The starting design is a nanobody that sits against ribosome hibernation promoting factor, covering a patch of helices and the neighbouring loops and strands.

Target sequence: MNLKISGHHLEVTPALREYVITKLDKVLRHFDQVIDGNVVLSVDNHKEKEKRQKVEINLHLKGKDIFIESADGDLYAAIDLMVDKLDRQVIRHKDRLQEHQHHAIKHHPEASHIELPPAVANS

Starting nanobody: EVQLVESGGGLVQPGRSLTLSCAASGSPVSRYMNGWYRQAPGKQRELVAAIYGDFIFYADSVKGRFTISRDNAKNSIYLQMNSLRPEDTALYYCARILGLNLEDNYWGQGTQVTVSS

Structure prediction before any mutation:
């Protein structure tokens, strides 16, 4: 999976880069629809401390793009929130793909003729 | 409301070991990224190690010699420092790490580690 991680007018430290990669890998490691992605981290001079740490992700999937933005006073909390939002969208996308795949298999004559339980399930 | 209290610093000879402790109050260490920074005279404060959930980070200069750990029951984090070198001499700070800007962190008062013959 090709992820770019950058800071908007700031340097992304090795610790921060490693954290982002680790968290995203847990969500995306079994999801083969990702073409590429871009994560941008920023610090804002927002009046409210709770909105100063921001993270954005753009994921380019087959047939769909996902954009998520999160902010918090704790950058690692903002990243966790972004990852949670992403995880929910990945789950919905996987479910949609599985429904389409099952409909294709169910309408296939060879699928009704191929009995998974009689031949392979009795091992 | 967050208070961080370091202990365990001291004067030691090169090659020796120390364990630093950081007792936290206010909120659980398990909910946040916590770590150790150090600052040598005339230098900027630098991150040494961090822990958050099952994520652990070490600076290259300390990998293989230092080990960070967390005890949720005691609401504490620790830094085991082995094979100490003179260049490890610094004021060591426990921190709750909120982002890239150091002024946003919560800090302890620091504990001095001096490695000298």
């Amino acid at each position: 999976m090709n992820l770019k991680i950058s800071g908007h007018h700031l340097e992304v430290t090795p610790a921060l880069r490693e954290y982002v990669i680790t968290k995203l890998d847990k969500v995306l490691r079994h999801f083969d629809q990702v073409i590429d992605g871009n994560v941008v981290l920023s610090v804002d001079n927002h009046k409210e401390k709770e909105k100063r740490q921001k993270v954005e992700i753009n994921l380019h999937l087959k047939g769909k793009d996902i954009f998520i933005e999160s902010a918090d006073g704790d950058l690692y909390a903002a990243i966790d929130l972004m990852v949670d939002k992403l995880d929910r969208q990945v789950i919905r996308h996987k479910d949609r793909l599985q429904e389409h795949q099952h409909h294709a298999i169910k309408h296939h004559p060879e699928a009704s003729h191929i009995e998974l339980p009689p031949a392979v399930a009795n091992s | 409301e967050v208070q961080l209290v370091e202990s365990g610093g001291g004067l030691v000879q090169p090659g020796r070991s120390l364990t630093l402790s950081c007792a936290a109050s206010g909120s659980p260490v398990s909910r946040y990224m916590n770590g150790w920074y150090r600052q040598a005279p005339g230098k900027q404060r630098e991150l040494v190690a961090a822990i958050y959930g099952d994520f652990i980070f070490y600076a290259d200069s300390v990998k293989g010699r230092f080990t960070i750990s967390r005890d949720n029951a005691k609401n504490s984090i620790y830094l085991q420092m082995n094979s100490l070198r003179p260049e490890d001499t610094a004021l060591y700070y426990c921190a709750r790490i909120l982002g890239l800007n150091l002024e946003d962190n919560y800090w302890g008062q620091g504990t001095q580690v001096t490695v000298s013959s």

Every structure and binding outcome here is predicted by computation, and none has been measured. Residues are numbered sequentially along each chain, without an antibody numbering scheme.

In the binder's CDR1, M33 rests on target Y76. In CDR2, Y52 lies against target Y19 and Y76 and hydrogen bonds to D80, while binder D54 forms a salt bridge with target K26. Binder F55 covers target E18 and Y19, and F57 covers target P14 and A15. In CDR3, L98 leans on target D74 and makes a backbone-to-backbone hydrogen bond with L75. Binder L100 nestles among target L10, T13 and L16, and D104 hydrogen bonds to target Q53.

Each variant is built on, and compared with, the current lead, which begins as this design.

Q: What does L100->Y do in CDR3?

A: Predicted affinity is far lower. The leucine's contacts with target L10, T13 and L16 disappear, and the tyrosine only grazes Q53. A large ring with a polar tip seems a poor match for this mostly nonpolar patch.

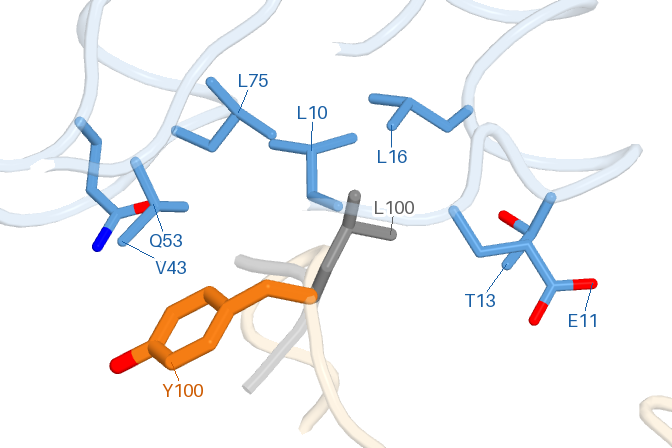
L100->Y near target L10, T13, L16 and Q53, with the old side chain gray, the new one orange and target residues blue. Only one of the repeated predictions is pictured each time, with dashes for its possible hydrogen bonds; the description keeps to bonds found in a majority of the models.

Q: How about I56->T/L100->F?

A: This variant ranks far worse. Position 56 brushes target E18 either way. F100 keeps target L10 but trades T13 and L16 for L41, S42, V43 and L75. Binder F57 gains target E18, while L98 leaves target D74 and D104 loses its bond to target Q53. The ring may be displacing CDR3, though the substitutions cannot be judged separately.

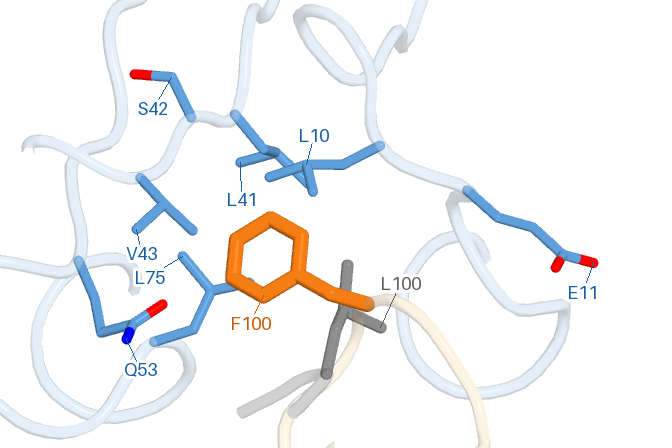
L100->F with target L10, L41, S42, V43 and L75.

Q: What happens with G99->P?

A: It ranks worse. Proline presses on target L75 and Y76, which glycine only skims. Other contacts shift in both directions, and the losses include binder Y52's hydrogen bond to target D80 and L98's contact with target D74. A stiffer loop may change how the whole binder sits.

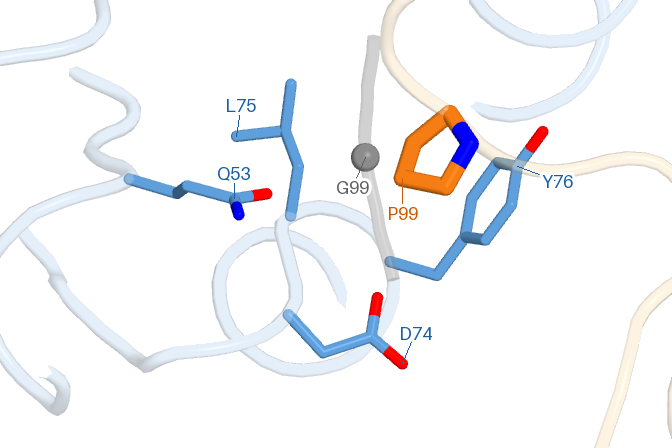
G99->P beside target Q53, D74, L75 and Y76.

Q: In CDR2, how does D54->N/F57->A fare?

A: Predicted affinity is much lower, and the binder cannot be placed reliably on the target. Asparagine removes the charge that pairs with target K26, and alanine removes the ring covering P14 and A15. Either loss, or both, could be responsible.

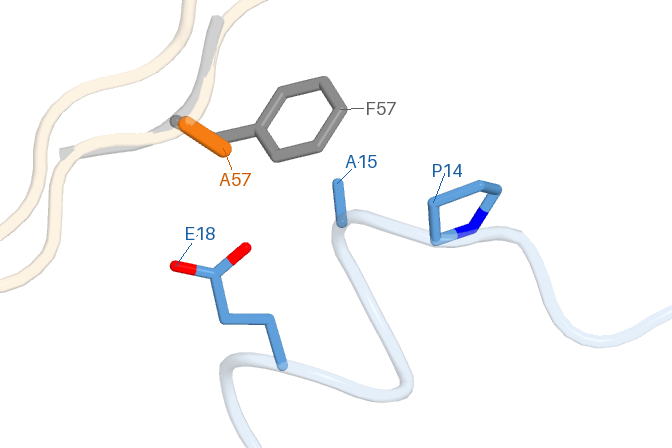
F57->A, overlaid on the current lead's pose, with target P14, A15 and E18.

Q: What comes of L98->V/D104->N?

A: The ranking is about the same. V98 gives up the contact with target D74 but retains the backbone bond to L75, which needs no particular side chain. N104 only brushes target Q53, suggesting that the aspartate's hydrogen bond contributes little. Neither substitution is carried forward.

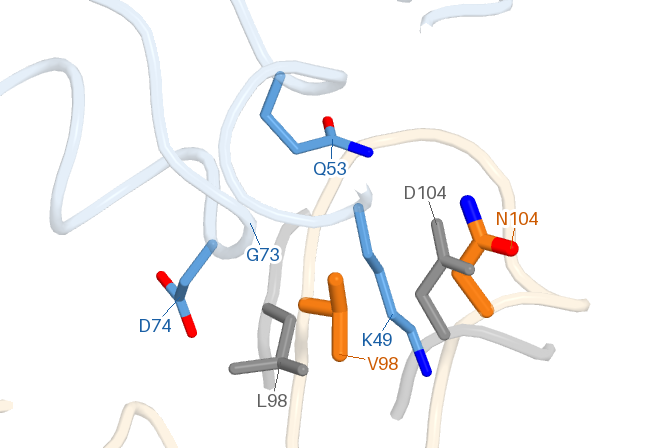
L98->V/D104->N with target K49, Q53, G73 and D74.

Q: And L98->Y on its own?

A: Predicted affinity is lower. Like leucine, tyrosine leans on target D74 and bonds through its backbone to L75, so the contacts do not explain the drop.

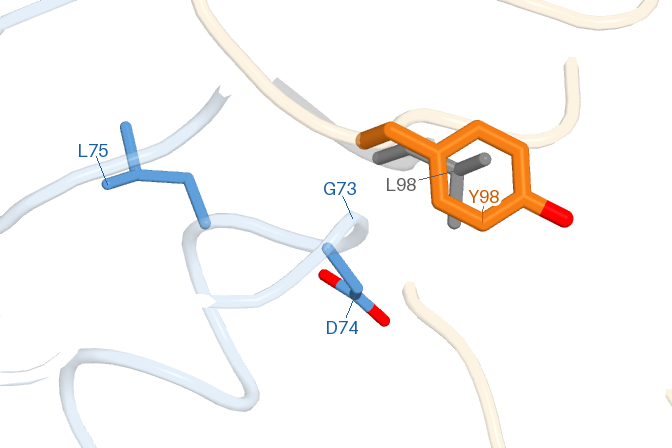
L98->Y next to target G73, D74 and L75.

Q: What is the effect of Y52->R/D104->Y?

A: The variant ranks far better and becomes the current lead, with both substitutions carried forward. R52 still lies against target Y19 and Y76, and now hydrogen bonds to Y19 and forms salt bridges with D74 and D80. Arginine's long, positively charged side chain is a plausible match for aromatic rings flanked by acids.

Binder Y104 exchanges a hydrogen bond for packing against target V43 and Q53. Elsewhere, F55 reaches target T22, and L98 gains a backbone hydrogen bond to target Q53. This pair alone cannot show which substitution matters more.

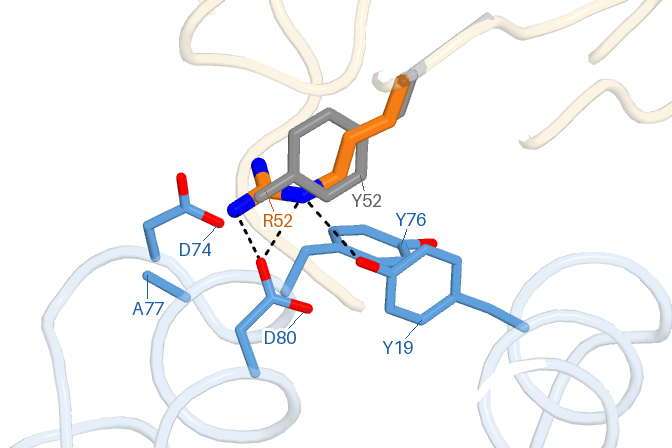
Y52->R among target Y19, D74, Y76 and D80.

Q: Where does F55->Y/G99->L land?

A: It ranks far worse, with no dependable bound arrangement. In the current lead, F55 covers target E18, Y19 and T22, while G99 skims target Q53, L75 and Y76. The added hydroxyl or the added bulk might disturb that fit, but there are no reliable new contacts to inspect.

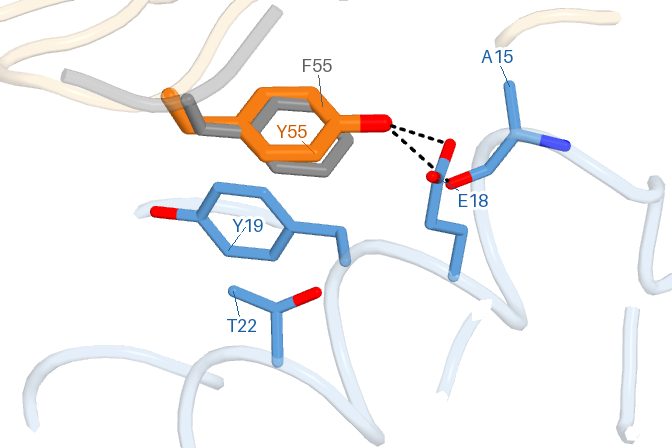
F55->Y with target A15, E18, Y19 and T22.

Q: What if R52->Y is made while Y104 stays?

A: Predicted affinity is far lower. Tyrosine still contacts target Y19 and Y76 and hydrogen bonds to D80, but the salt bridges and the bond to Y19 are gone. Binder F55 also loses target T22, while I97 picks up target Y76. This reversal isolates R52 as a major contributor, probably through its charge.

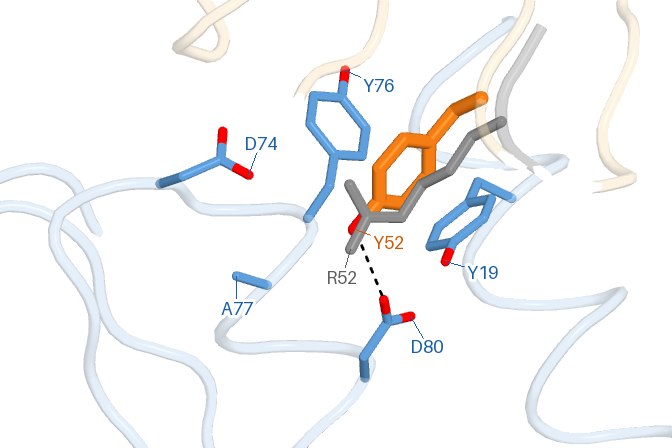
R52->Y facing target Y19, D74, Y76 and D80.

Q: How does F55->Y/I56->K compare?

A: It ranks much worse. Y55 keeps the ring's packing and adds hydrogen bonds to target E18 and the backbone of A15. K56 finds no lasting partner, and binder F57 slips off target P14. New hydrogen bonds may fail to repay the cost of stripping water from polar groups, although the lysine could also be to blame.

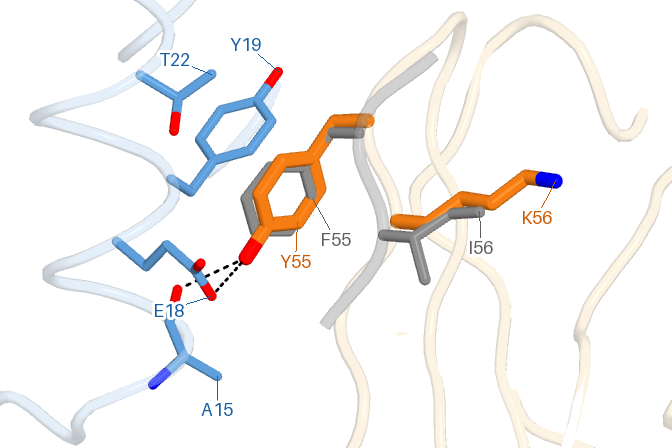
F55->Y/I56->K alongside target A15, E18, Y19 and T22.

Q: What does L100->A do?

A: Predicted affinity is higher, and A100 joins R52 and Y104 in the current lead. Alanine keeps the contact with target L10 while giving up T13 and L16. A smaller side chain might let the loop settle more easily, but the contacts alone do not account for the gain.

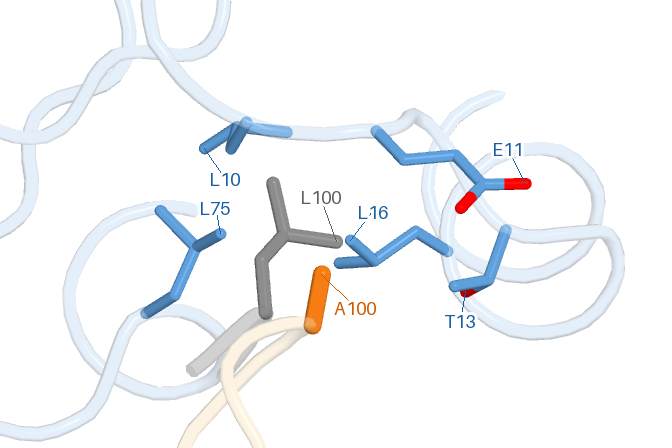
L100->A near target L10, T13 and L16.

Q: Next door, what about G99->V?

A: This one ranks worse. Valine sits against target Q53 and L75, but binder L98 loses its backbone bond to target Q53, and Y104 loses its packing on that same residue. A side chain at 99 appears to compete with its neighbours for room.

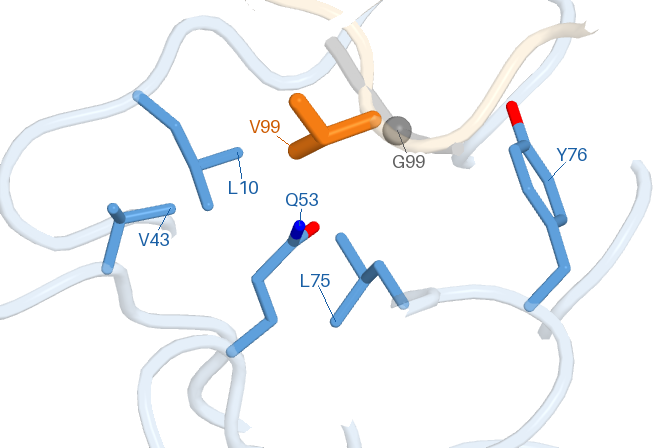
G99->V with target V43, Q53, L75 and Y76.

Q: What follows from F57->Y/L98->F?

A: Predicted affinity is essentially unchanged, so the current lead stays. Y57 covers target P14, A15 and E18 as phenylalanine does. F98 preserves the contact with target D74 and the backbone bonds to Q53 and L75. Binder Y104 loses target V43 with no evident net cost.

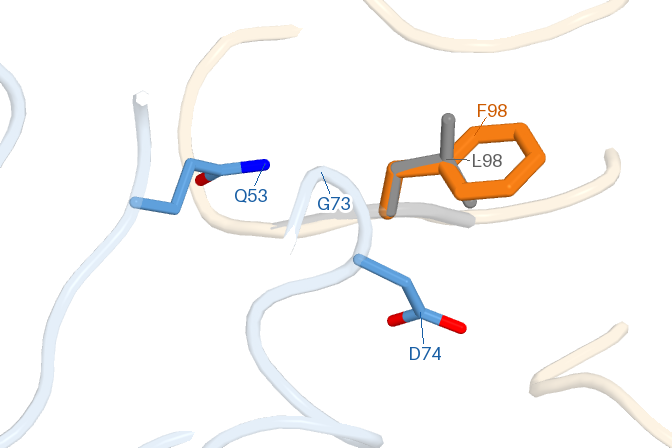
L98->F beside target Q53, G73 and D74.

Q: And the pairing L98->F/G99->Y?

A: Here predicted affinity is lower. Y99 lies on target Q53, while position 98 loses its backbone bond to that residue and Y104 leaves target V43 and Q53. Since F98 is tolerated in the previous variant, the tyrosine is the likelier cause.

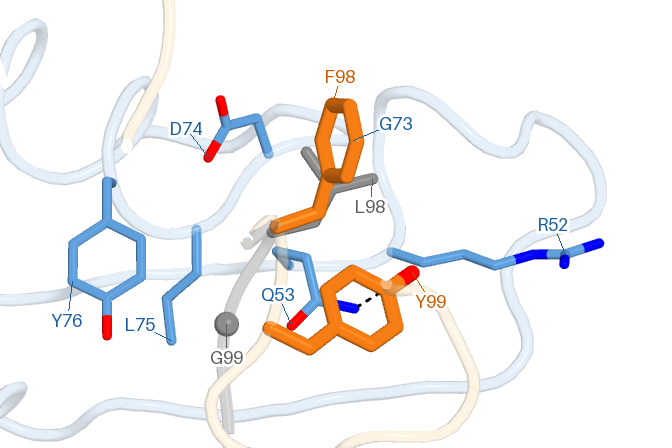
L98->F/G99->Y with target Q53, D74, L75 and Y76.

Q: How does Y104->L rank?

A: About level with the current lead, which keeps its tyrosine. Leucine maintains the contact with target Q53 without reaching V43, so an aromatic ring seems optional here.

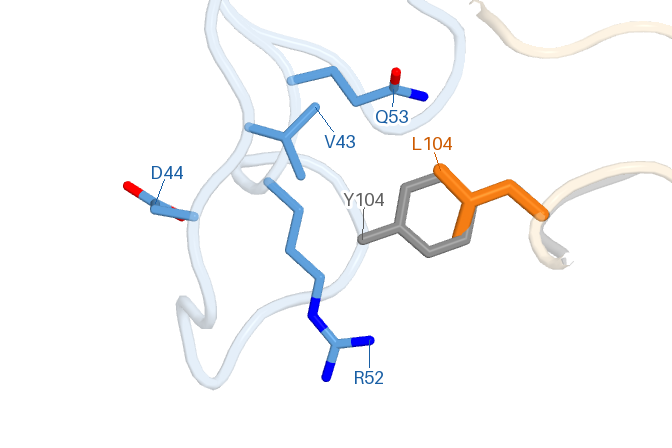
Y104->L near target V43, D44, R52 and Q53.

Q: What does F57->Y do by itself?

A: Predicted affinity holds roughly steady, and F57 stays. The tyrosine covers target P14 and A15 but no longer E18. Binder D54 also loses its salt bridge to target K26, which suggests that this pairing is dispensable in this setting.

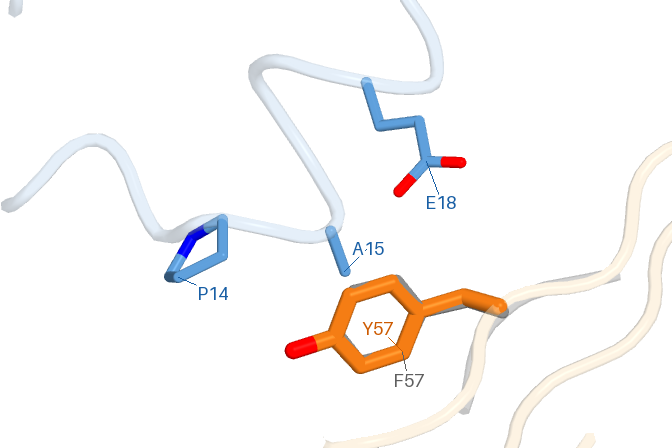
F57->Y against target P14, A15 and E18.

Q: What happens with A100->I?

A: The two rank about the same, and alanine is retained. Isoleucine touches target L10, T13 and L16, just as the original leucine does. Size alone therefore seems unable to explain alanine's advantage over leucine, and the extra contact brings no clear predicted benefit.

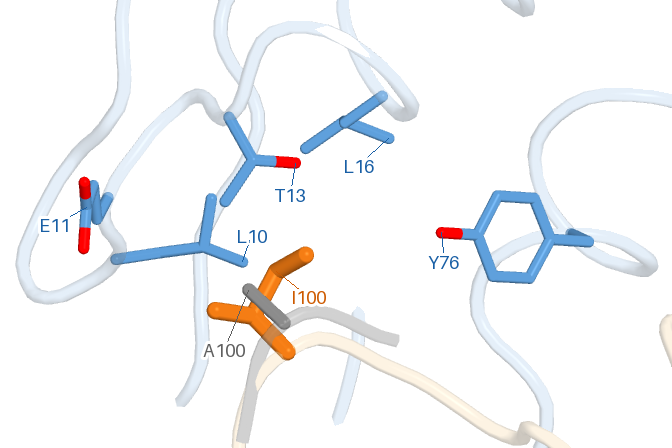
A100->I among target L10, T13 and L16.

Q: How does L98->T/G99->I fare?

A: It ranks far worse. T98 keeps the backbone bond to target L75 but loses both D74 and the bond to Q53. I99 presses on target Q53 and L75, and binder Y104 comes away from target V43 and Q53. This resembles the apparent crowding with valine at 99, though the threonine may add to the cost.

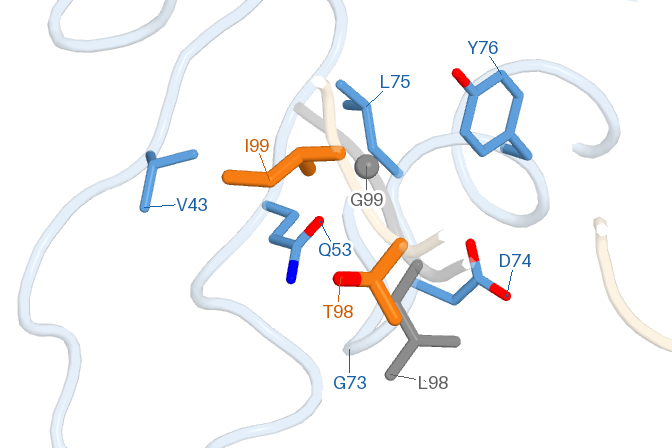
L98->T/G99->I with target V43, Q53, D74 and L75.

The best design overall carries Y52->R/L100->A/D104->Y. It ranks far better than the starting design, and its interface is predicted with confidence.

Final nanobody: EVQLVESGGGLVQPGRSLTLSCAASGSPVSRYMNGWYRQAPGKQRELVAAIRGDFIFYADSVKGRFTISRDNAKNSIYLQMNSLRPEDTALYYCARILGANLEYNYWGQGTQVTVSS

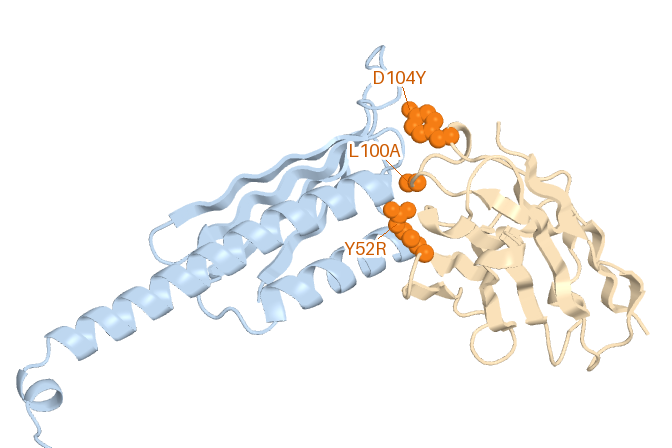
The final complex, with the target pale blue, the binder pale orange and the side chains that differ from the start as orange spheres.

Against this target, the predictions most clearly favor arginine at binder position 52, where it can lie along target Y19 and Y76 and pair with D74 and D80. Nonpolar packing surrounds it, with M33 on target Y19 and Y76, F55 on target E18, Y19 and T22, and either phenylalanine or tyrosine at 57 over target P14 and A15. Binder D54 adds a salt bridge to target K26, though that appears less important.

In CDR3, the predictions favor glycine at 99, with the backbone at 98 bonding to target Q53 and L75. Leucine serves at 98, and valine and phenylalanine are each tolerated in a paired substitution. Alanine or isoleucine suits position 100 beside target L10, and tyrosine or leucine suits 104 against target Q53.

The choices to avoid are tyrosine at 52 or 98, aromatic rings at 100, and replacing G99, since every variant that does so has lower predicted affinity. Tyrosine at 55 and the joint loss of D54 and F57 also look unfavorable, although that evidence, like the evidence against phenylalanine at 100, comes only from paired substitutions.